Student: The target is the zonular occludens toxin Zot, from Eubacteriales.

Target sequence: MITLYSGTPGSGKSLHLAEKLYYRVKNYNGVVIGNFTFNTNLIKGRHKGKYLSIDNDRLTPKRLEKFSRDFRNHYYKGKPLPEGKFLLVIDECQIMFNSREWQMSGRSEWLTFFTQHRKLGFDIILISQFDRMIDRQIRSLIEYELIHRKVNNYGAAGKVLGLLSGGSLFVSVKMWYPMKERLGAEFFIGKKKYFNMYDTYKMFETAKG

Starting minibinder: MKRKEIYLKLKKNGKPFYVKLTIYSDDDGDYKIVVEPENDDDDDGDDILDDLSFLAIAVFSYLKNGDDSLLREFFKKFR

Here is the predicted structure of the unmutated complex.
């Protein structure tokens, strides 16, 4: 499964992602690979999963394919990996997959990886402000888009929100991307613990992303 | 994470409007709310999101403060 997290700065998409990764690492015996720092020491208690950080210049299809093959051979004795054993998270994916610049290097290898991601045991989360920043061929493989917005300025509702959380309410609208069908909405309050997992210096109430 | 599902039968402008409301309690005792419209035909774009936001805020006010006044206002509008 390939999912896009979209939204402008301050939309809550990073907080929503951090919550997902918190529970994934805590409750699922798998590996999350991301191109950013994520502090799993803040996860309360034992956790079943692992997080591996990798810089963009080392994040290649060949390295991911090797990781999958080596993991399968060592832990699965060459038997098939479960779908979604690995979660690949690419923050600011337009840096790697921008439609204007991507034509020059690595395109064919990345497209092959994305078409074979299920066989390699990967689910994928791509993160960008807007879906149109991503190369069209990669976009054609997206199944769901989670569109993030900050929920503000509802008069009396805004007053209630200030009393409830001391902060902001966010919404994530789930879209079936091929048909642009709205499937539902998730409303969540930002939490300092999720903020601290990926950026310990950002202020939640004033965050723009 | 603890969850509770509530199915709502509502009306908007004389039309039936069905919503599945899922309330999650996180590890810290705070809440997350998932709202899934049923029988939605996609012509209510941003208006439906405003209605779902109102419901979510009303539910948060009840869960955190015990204040059902916004829920009562919501159900007056969508009954």

Tutor: All structures and binding effects here are computed, not measured.

Student: The first candidate makes Asp30His and Lys32Phe in the binder's third strand. Asp30 forms a salt bridge with the target's Lys191, and Lys32 with its Glu19 and Glu186. What happens?

Tutor: Predicted binding is much weaker, with no reliable placement on the target. Losing those complementary charges may explain it.

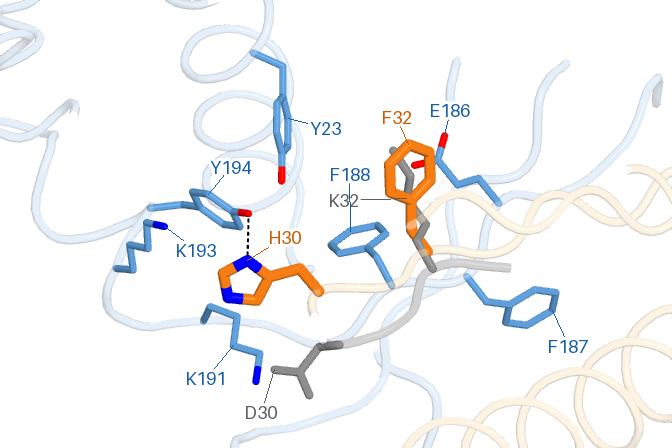
Asp30His and Lys32Phe near the target's Glu186 and Lys191, with old side chains gray, new ones orange and target residues blue. Only one of the repeated predictions is pictured each time, with dashes for its possible hydrogen bonds; only those that persist from model to model count as bonds in the text.

Student: What about Asp27Lys with Val35Ile? Loop residue Asp27 touches the target's Tyr22, Tyr23 and Lys26. Val35 pairs its backbone with target Ala185 and rests against Phe187.

Tutor: Predicted binding is essentially unchanged, so the reference remains the starting design. Lys27 finds no lasting partner, suggesting those loop contacts are dispensable, while the similarly hydrophobic Ile35 preserves valine's interactions.

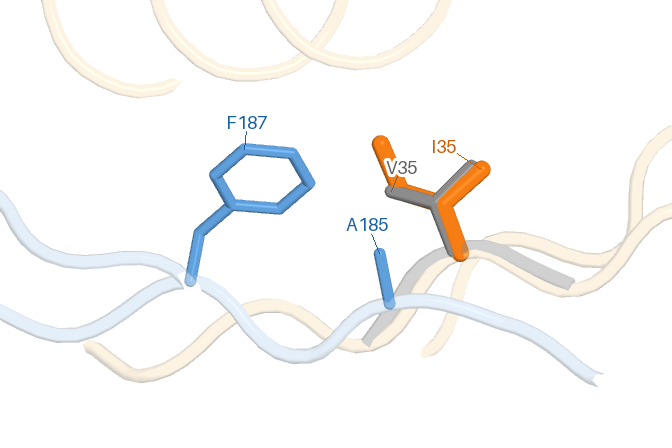
Val35Ile beside the target's Ala185 and Phe187.

Student: And Asp30Asn with Asn65Asp? Asp30 bridges to target Lys191, and Asn65, in the first helix, meets target Leu164.

Tutor: This is a poorer predicted binder. Asn30 touches Lys191 without a salt bridge, Asp65 only grazes target Leu163, and binder Asp27 loses its tyrosine contacts. Either charge change could be responsible.

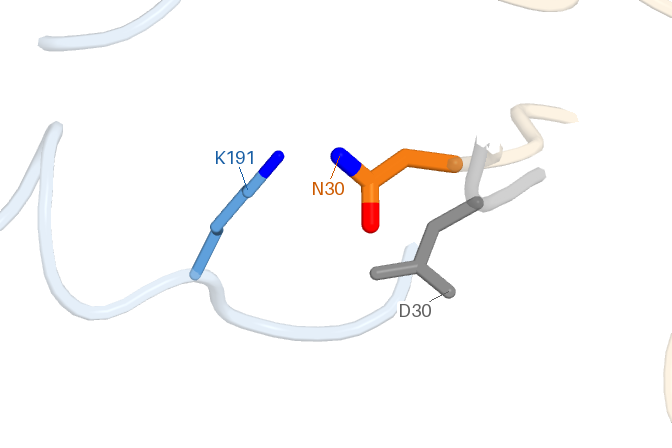
Asp30Asn beside the target's Lys191.

Student: Next come Ile33Ala and Asp43Met. Ile33 pairs its backbone with target Phe187, while loop residue Asp43 has no stable partner.

Tutor: Predicted binding is stronger, and this becomes the reference. Ala33 keeps the pairing. Met43 lies against the target's Arg182 and Gly184, with a backbone hydrogen bond to Arg182, and binder Asp46 and Asp50 gain salt bridges to target Arg182 and Arg149. Anchoring the loop plausibly helps, though neither substitution is tested alone.

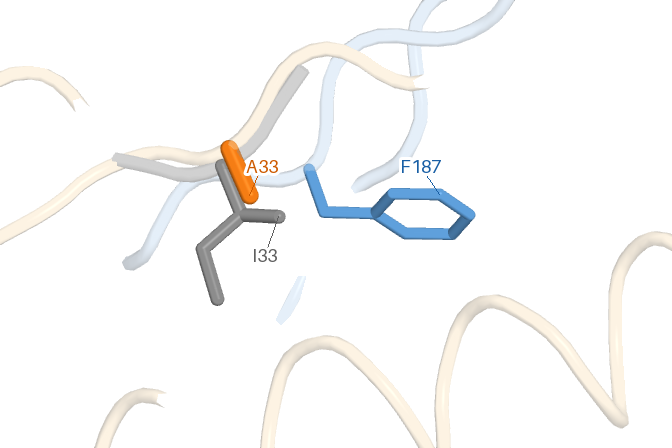
Ile33Ala beside the target's Phe187.

Student: How do Val35Ser and Phe60Gln fare? Val35 covers target Phe187, and Phe60, in the first helix, contacts target Leu163 and Ile189.

Tutor: They are expected to reduce affinity sharply, and the complex has no dependable model. Polar side chains probably suit this hydrophobic surface poorly.

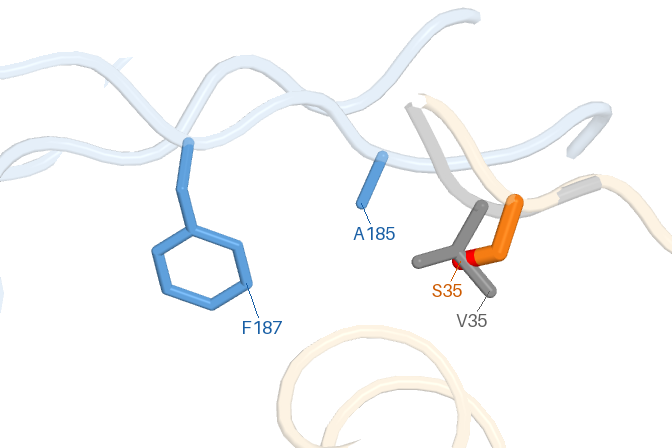
Val35Ser beside the target's Ala185 and Phe187.

Student: Take Lys32Asn with Ser53Trp. Lys32 bridges the target's Glu19 and Glu186 and touches Phe188; helical Ser53 sits against target Phe187.

Tutor: Predicted binding is greatly reduced. Asn32 retains only a hydrogen bond to Glu19. Trp53 reaches the target's Val151, Tyr154 and Phe187, but binder Val35 loses its Phe187 contact. Lost charge pairing, crowding or both could be the cause.

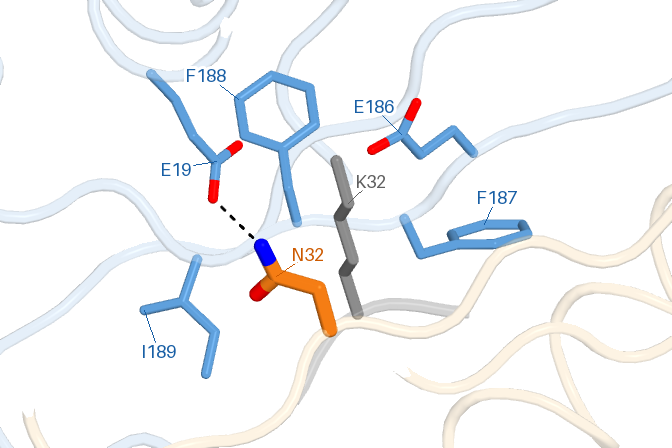
Lys32Asn near the target's Glu19, Glu186 and Phe188.

Student: What of Pro37Ala with Phe60Ile? Pro37, in the third strand, touches target Leu183, and Phe60 meets Leu163 and Ile189.

Tutor: The candidate is a far poorer predicted binder, with no trustworthy arrangement. Hydrophobicity alone may not suffice at position 60, although losing proline's rigidity could also matter.

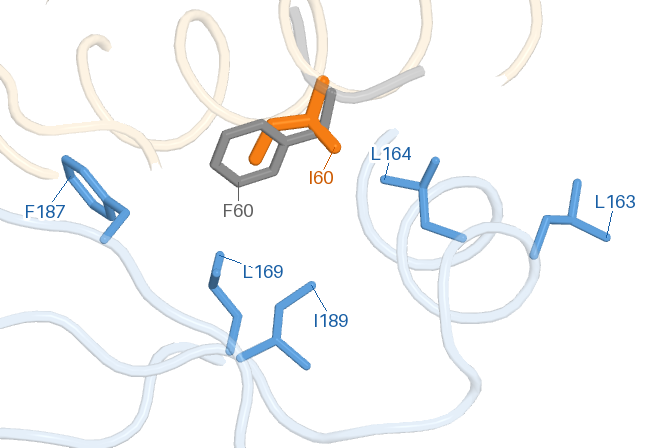
Phe60Ile near the target's Leu163, Phe187 and Ile189.

Student: And Ser61Met alone? This helical serine just brushes target Leu163.

Tutor: Predicted binding is weaker. Met61 reaches target Leu164, while binder Asp28 loses contact with target Lys191. The longer side chain may shift the binder, but the contacts give no clear explanation.

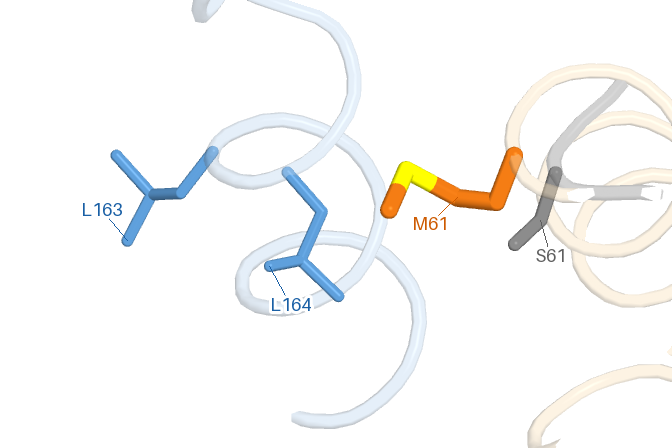
Ser61Met near the target's Leu163 and Leu164.

Student: What does Leu49Tyr do? Leu49, in the first helix, rests on target Val173.

Tutor: It is expected to reduce affinity substantially. Tyr49 lies against the target's Arg182 and Ala185 instead. Binder Met43 loses its packing against Arg182, and Asp50 its bridge to Arg149, so the rigid ring seems to disturb its neighbors.

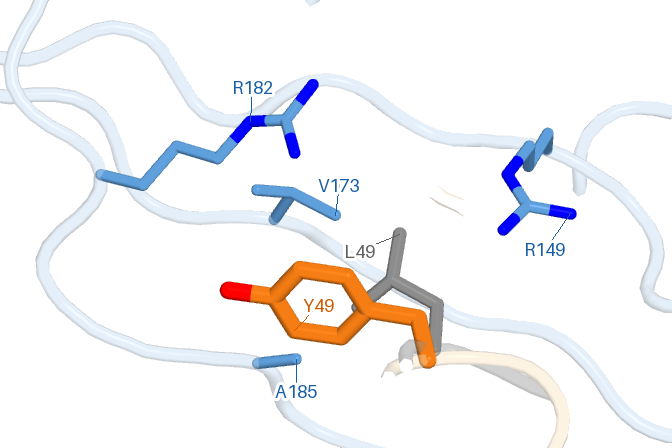
Leu49Tyr among the target's Arg149, Val173, Arg182 and Ala185.

Student: Suppose the serine that skims target Leu163 changes through Ser61Asp?

Tutor: Predicted binding stays about level, and the reference stands. Asp61 touches target Val160. This peripheral position apparently accommodates a short side chain more readily than methionine.

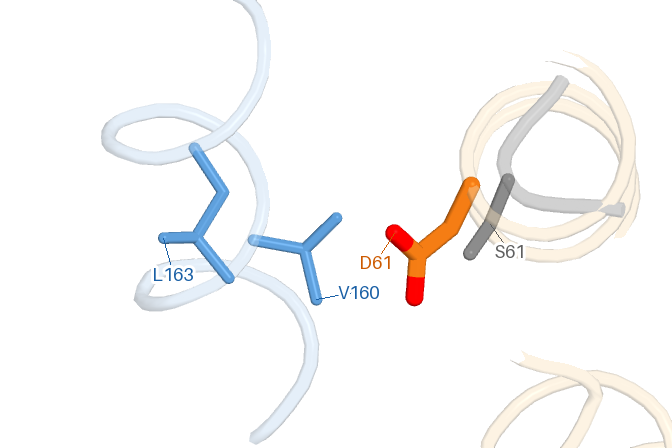
Ser61Asp near the target's Val160 and Leu163.

Student: How about Leu52Asn with Phe60Met? On the same helix, Leu52 contacts target Phe187, and Phe60 contacts Leu163 and Ile189.

Tutor: Predicted binding is far weaker. Asn52 has no persistent contact, Met60 only grazes the target's Leu169 and Ile189, and binder Met43 loosens its hold. Thinner coverage of the hydrophobic surface is the likely reason.

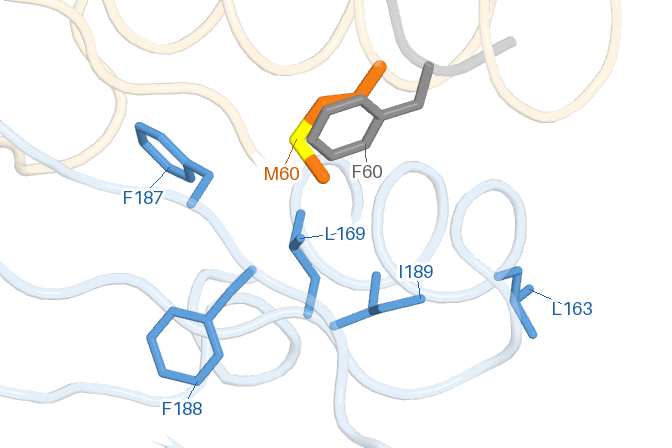
Phe60Met near the target's Leu169, Phe187 and Ile189.

Student: Then Asp40Lys? This loop aspartate sits against target Glu181, another negative charge.

Tutor: That substitution is expected to enhance affinity, and it joins the reference. Lys40 forms a salt bridge with Glu181, and binder Ile57 gains contact with target Leu161. Turning repulsion into attraction probably explains the gain.

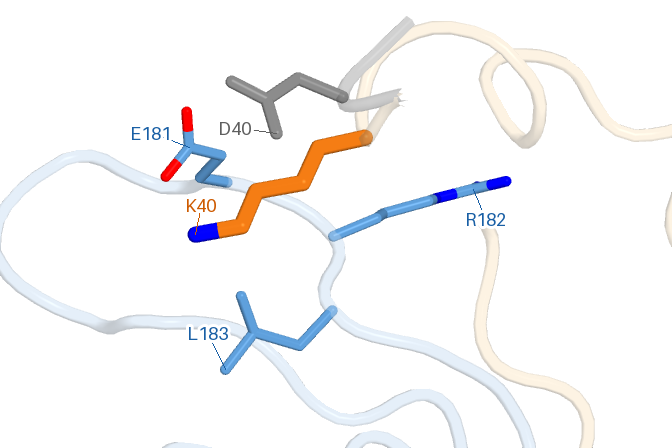
Asp40Lys beside the target's Glu181.

Student: What about Asp28Trp with Phe60Tyr? Loop residue Asp28 bridges to target Lys193 and makes a backbone hydrogen bond to Lys191. Phe60 touches target Ile189.

Tutor: This is a much poorer predicted binder. Trp28 spreads over the target's Tyr22, Lys44, Lys193 and Tyr194 but gives up those polar interactions. Tyr60 still meets Ile189. Either the missing charge or an added hydroxyl in hydrophobic surroundings might be costly.

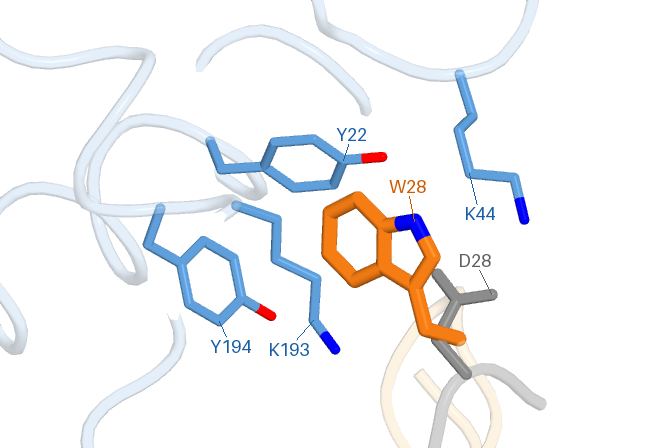
Asp28Trp among the target's Tyr22, Lys44, Lys193 and Tyr194.

Student: And Gly29Ala with Phe60Pro? Gly29, in the third strand, lightly touches the target's Ile189 and Lys191, and Phe60 rests on Ile189.

Tutor: Predicted binding drops steeply, and the binder's position is uncertain. Proline removes the aromatic ring and likely disrupts the helix, though alanine may contribute too.

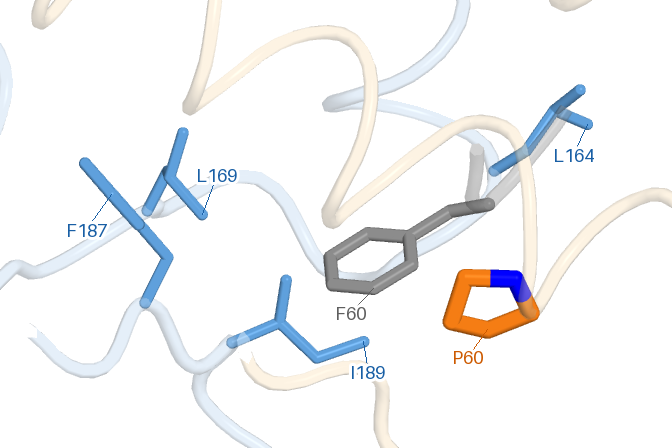
Phe60Pro near the target's Phe187 and Ile189.

Student: How do Ile48Trp and Leu52Phe compare? Both are in the first helix, where Ile48 has no consistent target contact and Leu52 meets target Phe187.

Tutor: Predicted binding is improved, and both enter the reference. Trp48 covers the target's Val173 and Ala185, Phe52 rests against Phe187, and binder Leu49 switches from Val173 to Phe187. Fuller hydrophobic coverage seems to outweigh losing the bridge from binder Asp50 to target Arg149, but the credit belongs to the pair.

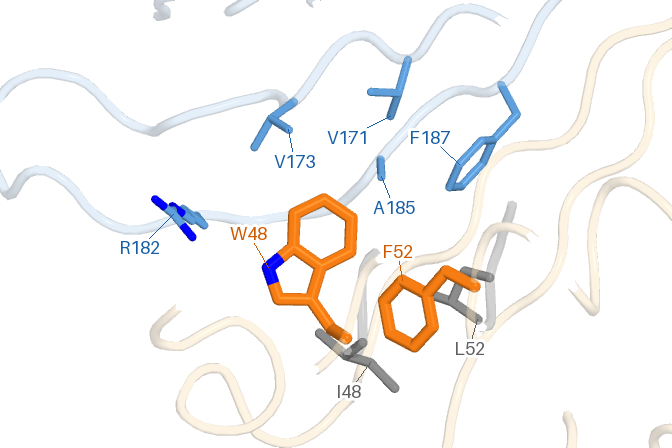
Ile48Trp and Leu52Phe near the target's Val173, Ala185 and Phe187.

Student: What happens with Phe52Leu and Phe60Asn? Both rings touch target Phe187, and Phe60 also reaches Ile189.

Tutor: Predicted binding is markedly weaker. Leu52 still meets Phe187, but Asn60 keeps only Ile189, and binder Ala33 and Val35 lose their backbone pairing with the target. Since earlier references carry leucine at 52, asparagine is the likelier cause.

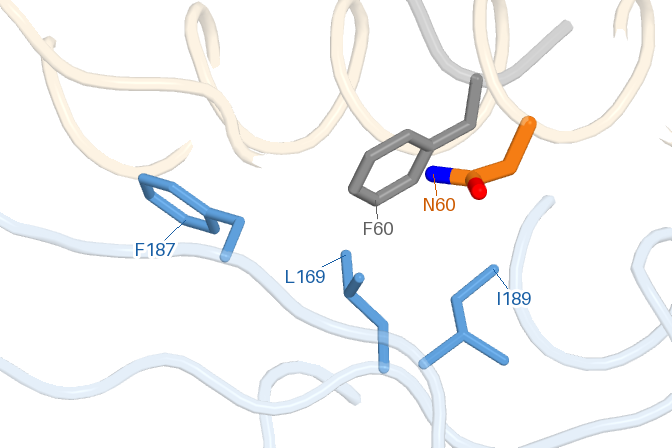
Phe60Asn near the target's Leu169, Phe187 and Ile189.

Student: And Leu49Met? Leu49 now lies against target Phe187.

Tutor: Predicted binding hardly changes, so leucine stays. Met49 keeps Phe187 and adds the target's Arg149 and Val171. A flexible aliphatic chain apparently fits here, without the extra contacts bringing a gain.

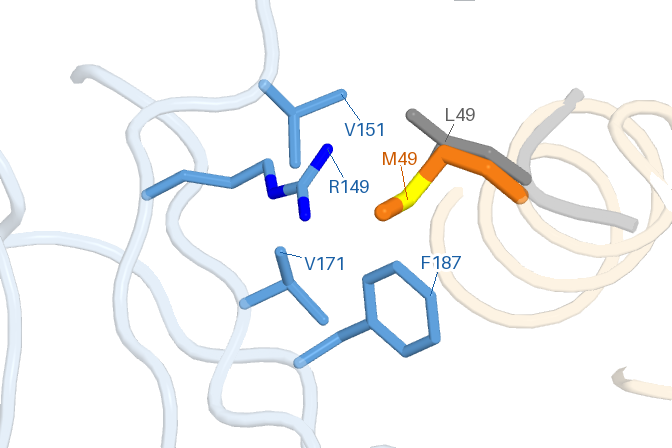
Leu49Met among the target's Arg149, Val171 and Phe187.

Student: Which design comes out best?

Tutor: The reference carrying Ile33Ala, Asp40Lys, Asp43Met, Ile48Trp and Leu52Phe. It is a far better predicted binder than the start, with a confidently modelled interface.

Final sequence: MKRKEIYLKLKKNGKPFYVKLTIYSDDDGDYKAVVEPENKDDMDGDDWLDDFSFLAIAVFSYLKNGDDSLLREFFKKFR

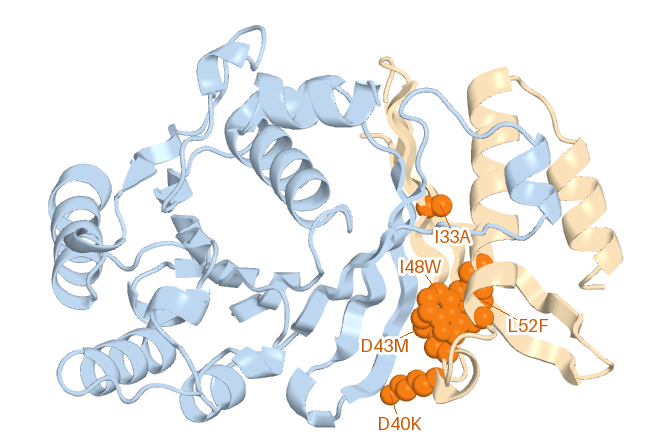
The final complex, with the target pale blue, the binder pale orange and side chains that differ from the start as orange spheres.

Student: So what does this target want from a binder?

Tutor: The predictions favor a strand that pairs through binder positions 33 and 35 with the target's Phe187 and Ala185, with valine or isoleucine at 35. Beside it, they favor a hydrophobic helix face: Trp48 over target Val173 and Ala185, and leucine or methionine at 49 joining Phe52 and Phe60 around target Phe187. Every candidate replacing Phe60 has much weaker predicted binding, though each includes another substitution.

Around that core, they favor complementary charges: binder Lys40 facing target Glu181, Lys32 facing Glu19 and Glu186, and Asp28 and Asp30 facing Lys191 and Lys193. Only Lys40 is tested alone. Binder Met43 appears useful against target Arg182 and Gly184.

They argue against tyrosine at 49, methionine at 61, polar replacements in the hydrophobic core, and trading these salt bridges for bulk.